The site on this WGR domain-containing protein from Pseudomonadota poses a mixed chemical problem. Its β-strands and loops present backbone groups that need hydrogen-bond partners, together with aliphatic and aromatic side chains interspersed with charged ones, and a binder must accommodate them all. Nothing here is measured: every structure and every outcome is a computed prediction.

Target sequence: MHAEFYLKAQNKGAGIFRYYHIVVMPTLFKDWSLLIANGRIGQKARQRSLLFTDLNLLIKKIKQILNKRLKAEKRLGCNYHLIDHTCDDEFKRQVIPHLSISLTSPC

Starting 91-residue minibinder: QVLEYDPDVEDQNGKPLETFNIEIEAPGIKPDELVPFFYKTPSGEYRPQVLLFRDGEFKIKFEESPANSPEEALKKLEELVKKVEELVKKQ

Modelled complex:
């Protein structure tokens, strides 16, 4: 079960060029890794990984991340928008129905 | 404030797992594009990891079979970096 989401936040007047990249991938073991990489475009990213053995907790976390970035960032004057995404068929069946946002690209 | 890059791993409840950032030279790969580390699982195994970035964007993760000690994990991680370096050279 693989998926990637690549989001950008741009504010032309303030010179803000940021990205937020999430990658869902299986590990070599019976669990999943959710990698989160974010920062200013063209600079070294901050990255962390979350290890999941429970699919429902993985889905909850993905939903939390995407909702926060796509819906709730108005206070900064600069919203993230989805630039690109990829999903395999298993992710589309298991995860997409639980997301409450449109994933049509580009936004 | 300076943003420190620090690869960290959390379990699904948000609890941090112990991570070990290792500097390993990889000729042909920019130092800021290669992130070798290993982390310790709650069961006590060490999982070697290499992240590869290009132009500040994550591209791929490489993994190796788990180790039973930090010394074994470091050895596996060094071997994993060599494999990654060879794969990048073929590109």
């Amino acid at each position: 079960m693989h998926a990637e989401f690549y989001l950008k936040a741009q504010n032309k007047g303030a010179g803000i060029f940021r990205y937020y990249h999430i990658v869902v991938m299986p590990t070599l073991f019976k669990d999943w890794s959710l990698l989160i990489a974010n920062g200013r475009i063209g600079q070294k990213a901050r990255q962390r990984s979350l290890l999941f053995t429970d699919l429902n907790l993985l889905i909850k976390k993905i939903k939390q991340i995407l909702n926060k970035r796509l819906k709730a960032e108005k206070r900064l004057g600069c919203n993230y928008h989805l630039i690109d995404h990829t999903c395999d068929d298993e992710f589309k069946r298991q995860v997409i129905p639980h997301l409450s946002i449109s994933l049509t690209s580009p936004c | 404030q300076v943003l420190e890059y620090d690869p960290d791993v959390e379990d699904q409840n948000g609890k941090p797992l112990e991570t070990f950032n290792i500097e390993i030279e990889a000729p042909g790969i920019k130092p800021d594009e290669l992130v070798p580390f290993f982390y310790k699982t709650p069961s006590g195994e060490y999982r070697p990891q290499v992240l590869l970035f290009r132009d500040g964007e994550f591209k791929i993760k490489f993994e190796e079979s788990p180790a039973n000690s930090p010394e074994e994990a470091l050895k596996k991680l060094e071997e994993l970096v060599k494999k990654v370096e060879e794969l990048v050279k073929k590109q």

The binder's first strand pairs with the backbone of target Ser49 and Leu51, while its fourth and fifth strands lie against the target's sheet and an adjoining loop. Each design is compared with the parent, the best sequence so far. Residues belong to the binder unless marked as the target's.

Once glutamate 10 to asparagine and glutamine 12 to arginine are introduced, the predicted interaction weakens. In the parent, the Glu10 backbone bonds to target Ser49 and Leu51, and Gln12 bonds to target Leu51, Thr53 and Asp54. The design cannot be placed reliably on the target, and the effects of the two mutations are not separated.

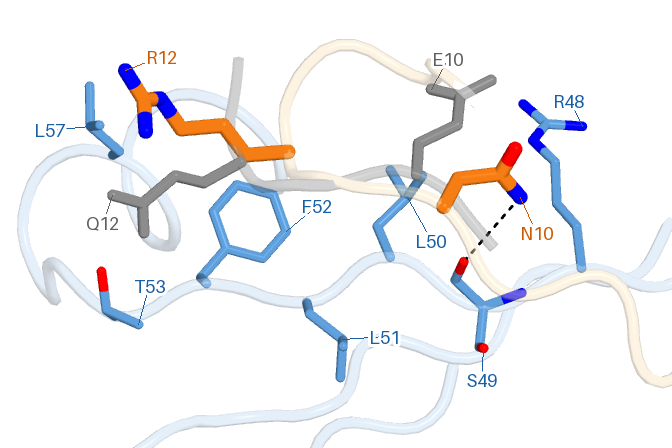
Glutamate 10 to asparagine and glutamine 12 to arginine near target Arg48 through Thr53 and Leu57, with old side chains gray, new ones orange and target residues blue. Each close-up shows one of several predicted models, with close polar atoms joined by dashes; the discussion ignores those that don't recur across predictions.

Due to aspartate 11 to asparagine and glutamate 64 to aspartate, the modelled interaction is undermined. Asp11 only grazes target Leu51, as Glu64 does target Leu28. Such marginal contacts do not explain why two conservative mutations leave the binding mode uncertain.

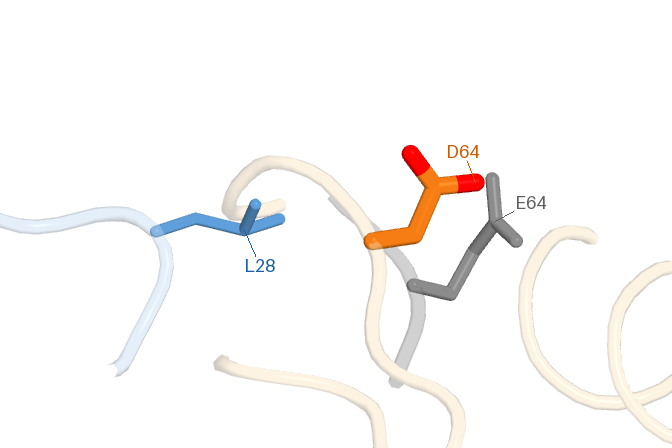
Glutamate 64 to aspartate beside target Leu28.

The computed outcome of isoleucine 29 to leucine with glutamate 63 to lysine is a loss of engagement. Ile29 has no persistent target contact, whereas Glu63 rests against target Thr27 and Leu28. The charge reversal is the likelier cause, although no dependable complex emerges and an effect of Leu29 on the fold remains possible.

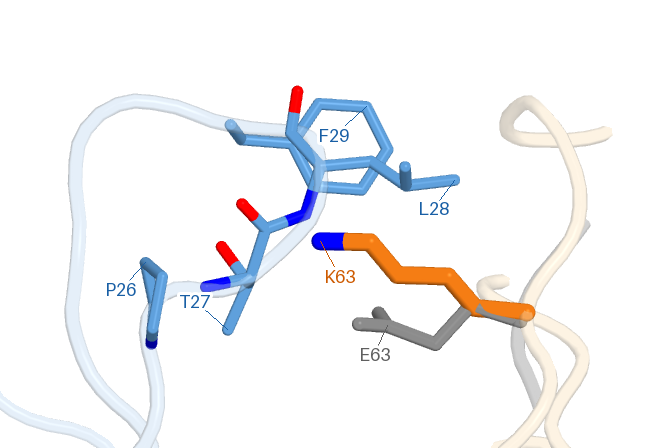
Glutamate 63 to lysine, overlaid on the parent's pose near target Pro26 through Phe29.

Incorporating glutamine 12 to arginine alone is predicted to reduce affinity. Besides pairing with the backbone of target Leu51, Gln12 lies against target Phe52 and Leu57 and hydrogen-bonds to target Thr53 and the main chain of target Thr53 and Asp54. Arginine gives no settled arrangement, plausibly because its longer side chain can donate hydrogen bonds but cannot accept them as an amide does.

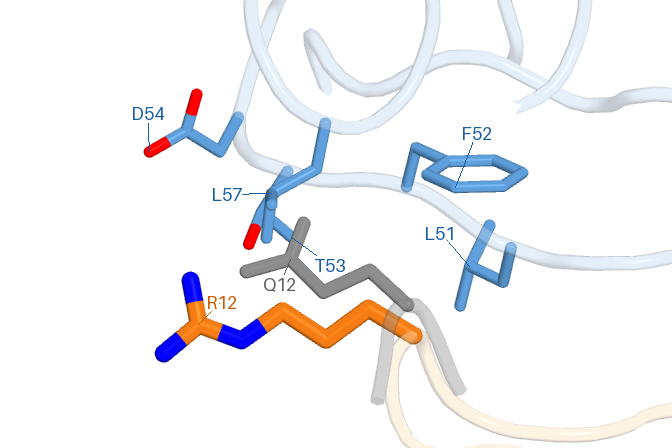
Glutamine 12 to arginine among target Leu51 through Asp54 and Leu57.

It would seem that glutamine 12 to arginine with phenylalanine 58 to threonine leaves predicted affinity lower. Phe58 covers target His21, Val23, Met25 and Leu35, a largely nonpolar patch that threonine is probably too small to span. The docking is uncertain, however, and Arg12 is harmful by itself, so the cost of Thr58 is unknown.

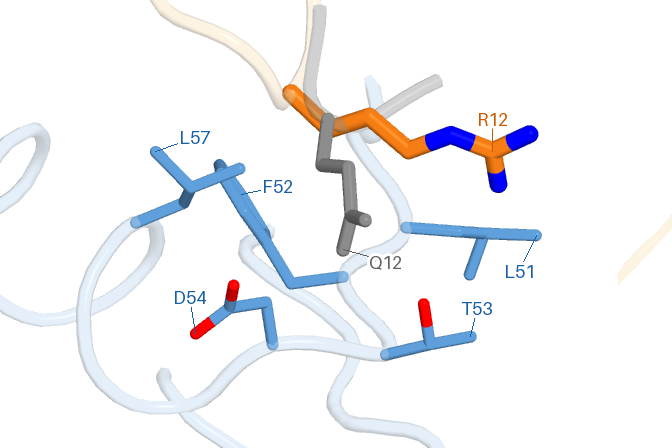
Glutamine 12 to arginine, with target Leu51, Phe52, Thr53, Asp54 and Leu57.

Once lysine 61 to valine is introduced, the computed interaction persists essentially unaltered. Valine keeps the contact with target Met25 and trades a hydrogen bond to target Ser33 for packing against target Leu35. Elsewhere, Phe53 and Phe58 reach target Ala37, Phe58 exchanges target Met25 for Ile36, and Tyr5 leaves target Lys44. Gains and losses appear to cancel, and the parent is retained.

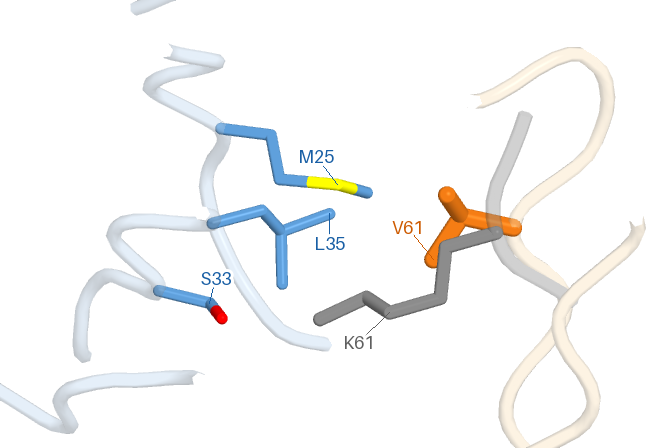
Lysine 61 to valine beside target Met25, Ser33 and Leu35.

Due to leucine 17 to glutamine, the predicted interaction is undermined. Leu17 only brushes target Leu51, so direct contacts hardly account for the poorly defined complex. The leucine may instead support the binder's own structure in a way that a polar amide cannot.

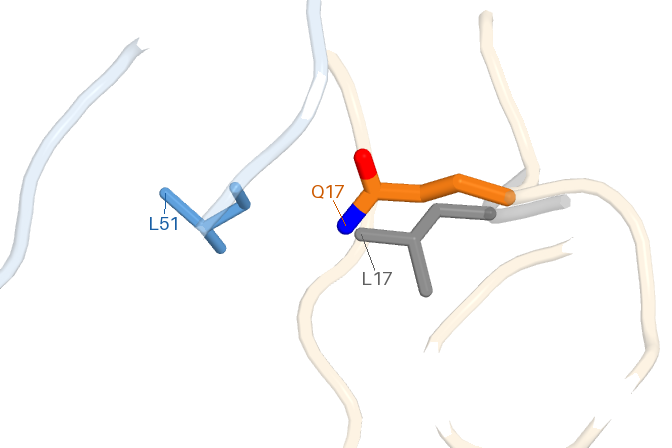
Leucine 17 to glutamine, superimposed on the parent's pose beside target Leu51.

The modelled outcome of lysine 61 to tryptophan with glutamate 63 to proline is a loss of engagement. In the parent, these fifth-strand residues meet target Met25, Ser33, Thr27 and Leu28; their replacements cannot be located with confidence. Proline removes a backbone NH and may distort the strand, while tryptophan may be too bulky.

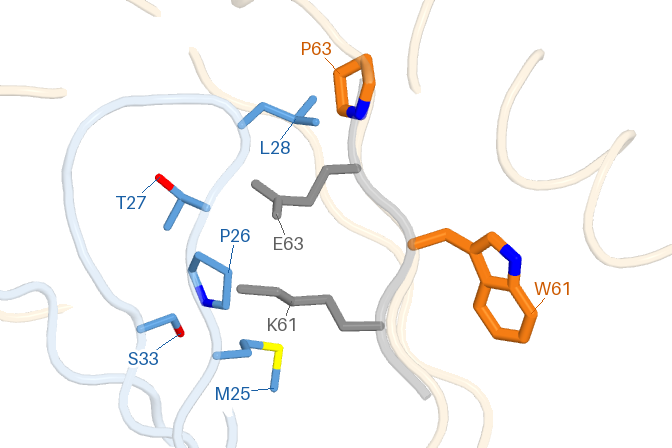
Lysine 61 to tryptophan and glutamate 63 to proline, overlaid on the parent's pose near target Met25 through Leu28 and Ser33.

Incorporating lysine 61 to methionine and serine 65 to proline is expected to reduce affinity. Methionine lacks the amine available to bond with target Ser33, but valine gives up that bond at no net cost. Suspicion therefore leans toward proline, which constrains a loop skimming target Leu28, though no reliable complex is available to check this.

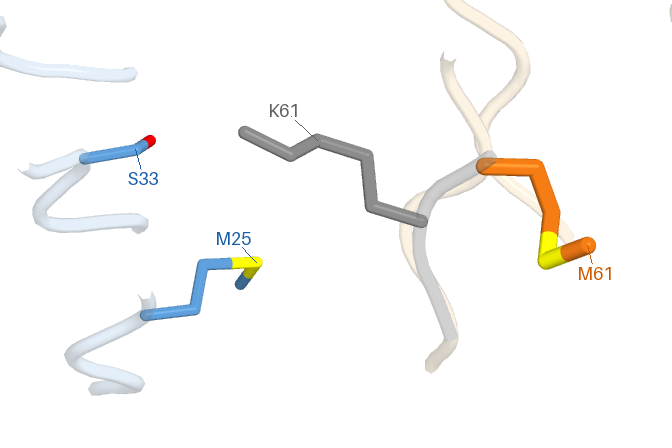
Lysine 61 to methionine, set on the parent's pose beside target Met25 and Ser33.

It would seem that glutamine 12 to aspartate leaves computed affinity lower. Aspartate is shorter, has no side-chain donor and would bring negative charge near target Asp54. Like arginine, it yields no well-defined binding mode. Losses with both charges suggest that the target loop at Thr53 suits the reach and hydrogen bonding of a neutral glutamine.

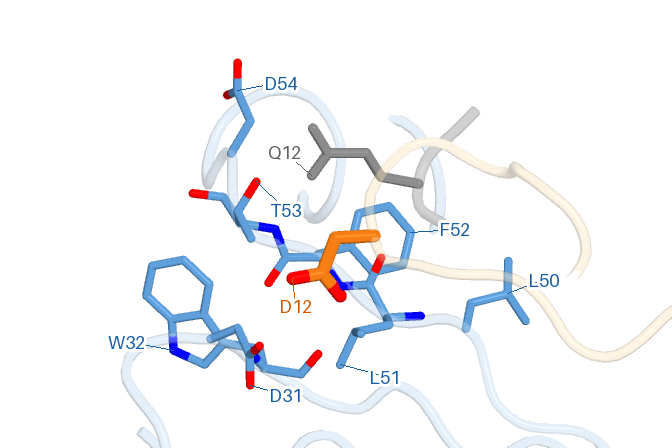
Glutamine 12 to aspartate, overlaid on the parent's pose with target Asp31, Trp32 and Leu50 through Asp54.

Once arginine 47 to phenylalanine and phenylalanine 58 to serine are introduced, the modelled interaction weakens. Arg47 lies against target Phe29 and forms a salt bridge with target Asp31, which phenylalanine cannot do. Serine, meanwhile, removes the ring over target Val23 and Leu35. Either change could explain the binder's uncertain placement.

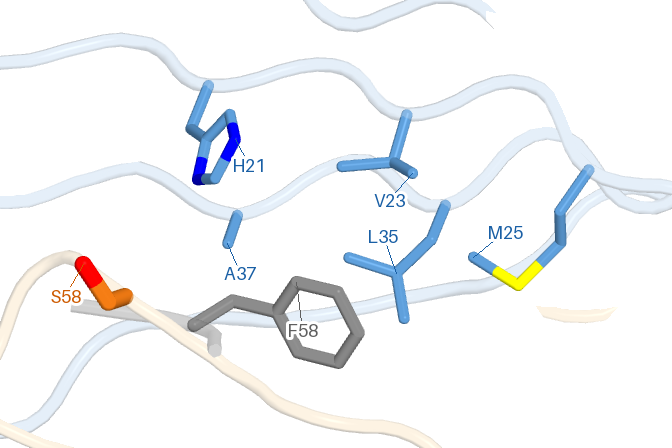
Phenylalanine 58 to serine, superimposed on the parent's pose over target His21, Val23, Met25, Leu35 and Ala37.

Due to aspartate 8 to glutamate, the predicted interaction is reinforced. Asp8 offers only backbone pairing with target Ser49; Glu8 preserves this and adds a salt bridge to target Arg46. The extra methylene apparently brings the same charge within reach of the guanidinium. This design becomes the parent.

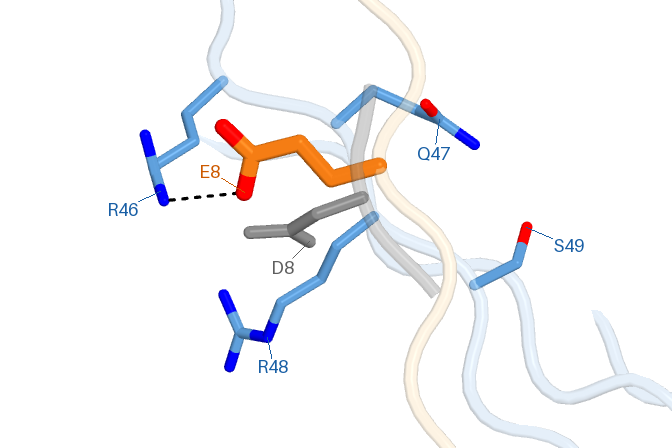
Aspartate 8 to glutamate alongside target Arg46 through Ser49.

The computed outcome of glutamate 57 to lysine with lysine 61 to valine is improved engagement. Where Glu57 scarcely reaches target Tyr6, Lys57 lies against target Tyr6 and His21. Val61 again trades target Ser33 for Leu35 while keeping Met25. Phe53 gains target Tyr19, Ala37 and Ala45, and binder Leu51 loses target Leu35. Since Val61 alone is neutral in the starting sequence, Lys57 or the combination is probably responsible. Both mutations join Glu8 in the parent.

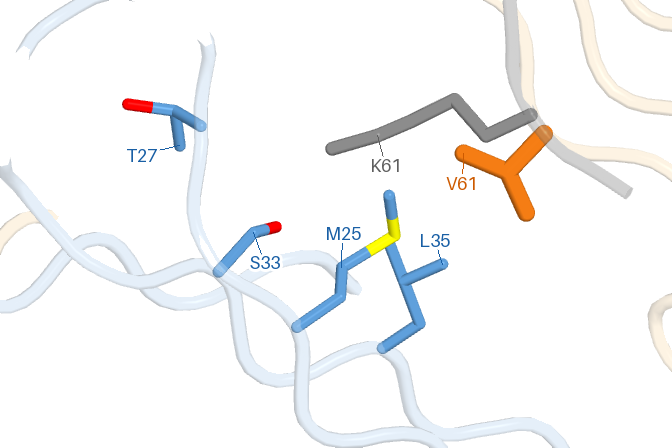
Lysine 61 to valine among target Met25, Thr27, Ser33 and Leu35.

Incorporating aspartate 11 to valine and lysine 57 to asparagine is predicted to reduce affinity sharply. Asparagine lacks the long aliphatic stem that lysine can lay against target Tyr6 and His21, and no trustworthy complex results. Yet Asp11, despite only glancing contact with target Leu51, is also replaced in an earlier unfavorable pair and may help shape its loop.

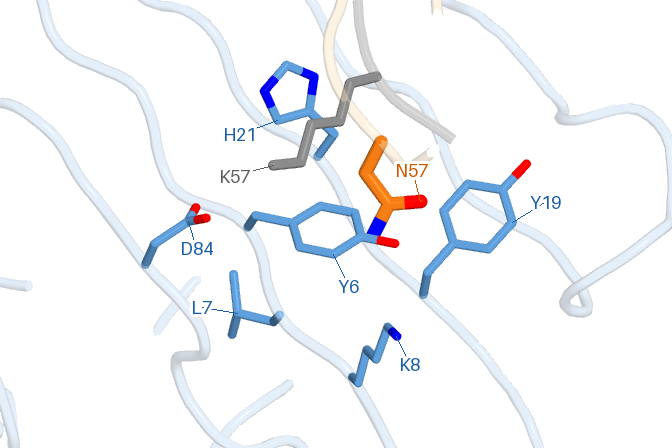
Lysine 57 to asparagine, overlaid on the parent's pose near target Tyr6, Tyr19, His21 and Asp84.

It would seem that proline 7 to isoleucine with isoleucine 22 to glutamate leaves predicted affinity much higher. Pro7 contacts target Gln47, whereas Ile7 spans target Gln47 and Arg48, and Tyr5 gains contact with target Lys44. A β-branched residue plausibly favors an extended backbone while covering the aliphatic parts of these polar side chains. Residue 22 has no lasting target contact in either form, although an indirect contribution is not excluded. Both mutations are carried forward.

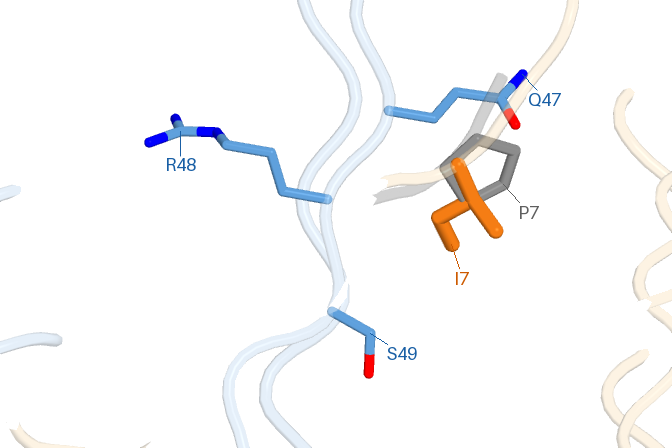
Proline 7 to isoleucine beside target Gln47, Arg48 and Ser49.

Once glycine 56 to arginine and proline 66 to glutamate are introduced, the modelled interaction weakens greatly. Gly56 lightly touches target Tyr6, Tyr19 and His21, and Pro66 rests on target Phe29. The new geometry is unresolved, but arginine may crowd the glycine loop, and glutamate is probably a poorer partner than proline for an aromatic ring.

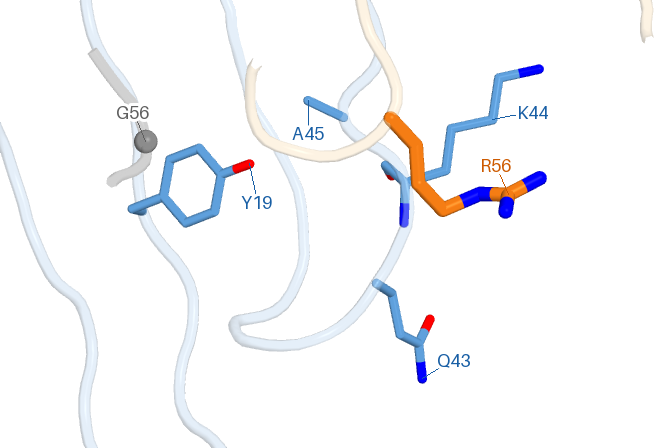
Glycine 56 to arginine, set on the parent's pose near target Tyr19 and Gln43 through Ala45.

Due to glutamine 49 to glutamate and glutamate 64 to aspartate, the computed interaction is severely undermined. Gln49 makes no consistent target contact, and Glu64 merely skirts target Leu28 and Phe29, so contacts do not explain the loss of a defined complex. Asp64 recurs from an earlier unfavorable pair but is not tested alone.

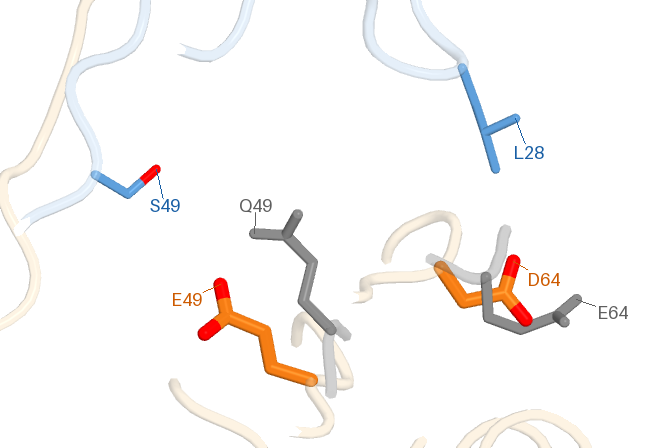
Glutamine 49 to glutamate and glutamate 64 to aspartate, overlaid on the parent's pose with target Leu28 and Ser49.

The predicted outcome of tyrosine 5 to phenylalanine with glutamate 63 to arginine is a large loss of engagement. In the parent, Tyr5 lies against target Lys44 and Glu63 against target Thr27 and Leu28; the design has no reliable placement. Phenylalanine keeps the ring, making the charge reversal the more suspect change, though the missing hydroxyl may also matter.

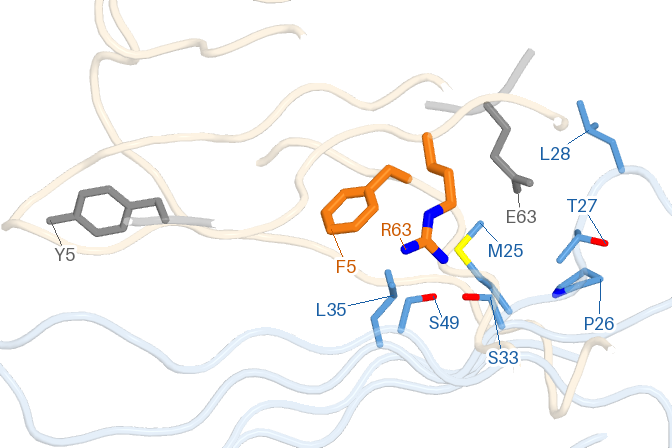
Tyrosine 5 to phenylalanine and glutamate 63 to arginine, superimposed on the parent's pose with target Met25 through Leu28, Ser33, Leu35 and Ser49.

The best design overall carries Ile7, Glu8, Glu22, Lys57 and Val61. It is predicted to engage the target far better than the starting binder, through a confidently modelled interface in which Lys57 also forms a salt bridge with target Asp84.

Final sequence: QVLEYDIEVEDQNGKPLETFNEEIEAPGIKPDELVPFFYKTPSGEYRPQVLLFRDGKFKIVFEESPANSPEEALKKLEELVKKVEELVKKQ

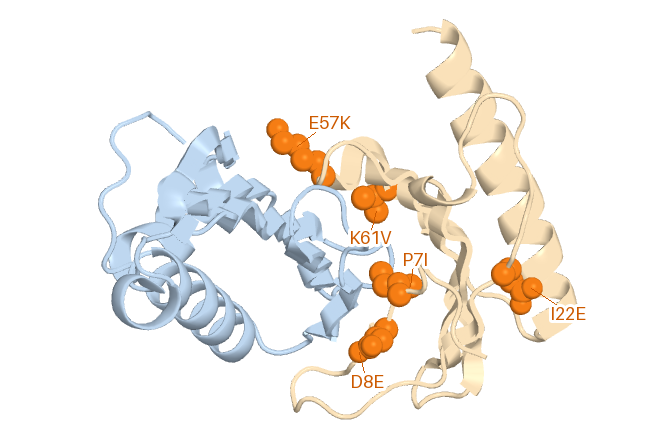
The whole final complex, with the target pale blue, the binder pale orange and side chains that differ from the start as orange spheres.

The predictions favor a binder whose residues 8, 10 and 12 pair with the backbone of target Gln47, Ser49 and Leu51. Along this edge they prefer a branched nonpolar residue at 7, an acid long enough to reach target Arg46 at 8, and glutamine at 12. Across the sheet, the favored design places aromatic rings at 53 and 58 and a long cationic side chain at 57, near target Tyr6, His21 and Asp84, while valine suffices at 61. Arg47, Glu63 and Pro66 hold the target loop from Thr27 to Asp31.

The clearest things to avoid are arginine or aspartate at 12 and glutamine at 17. On the weaker evidence of paired mutations, the predictions also disfavor small polar residues at 57 or 58, basic residues or proline at 63, aspartate at 64, and replacement of Asp11, Arg47, Gly56 or Pro66.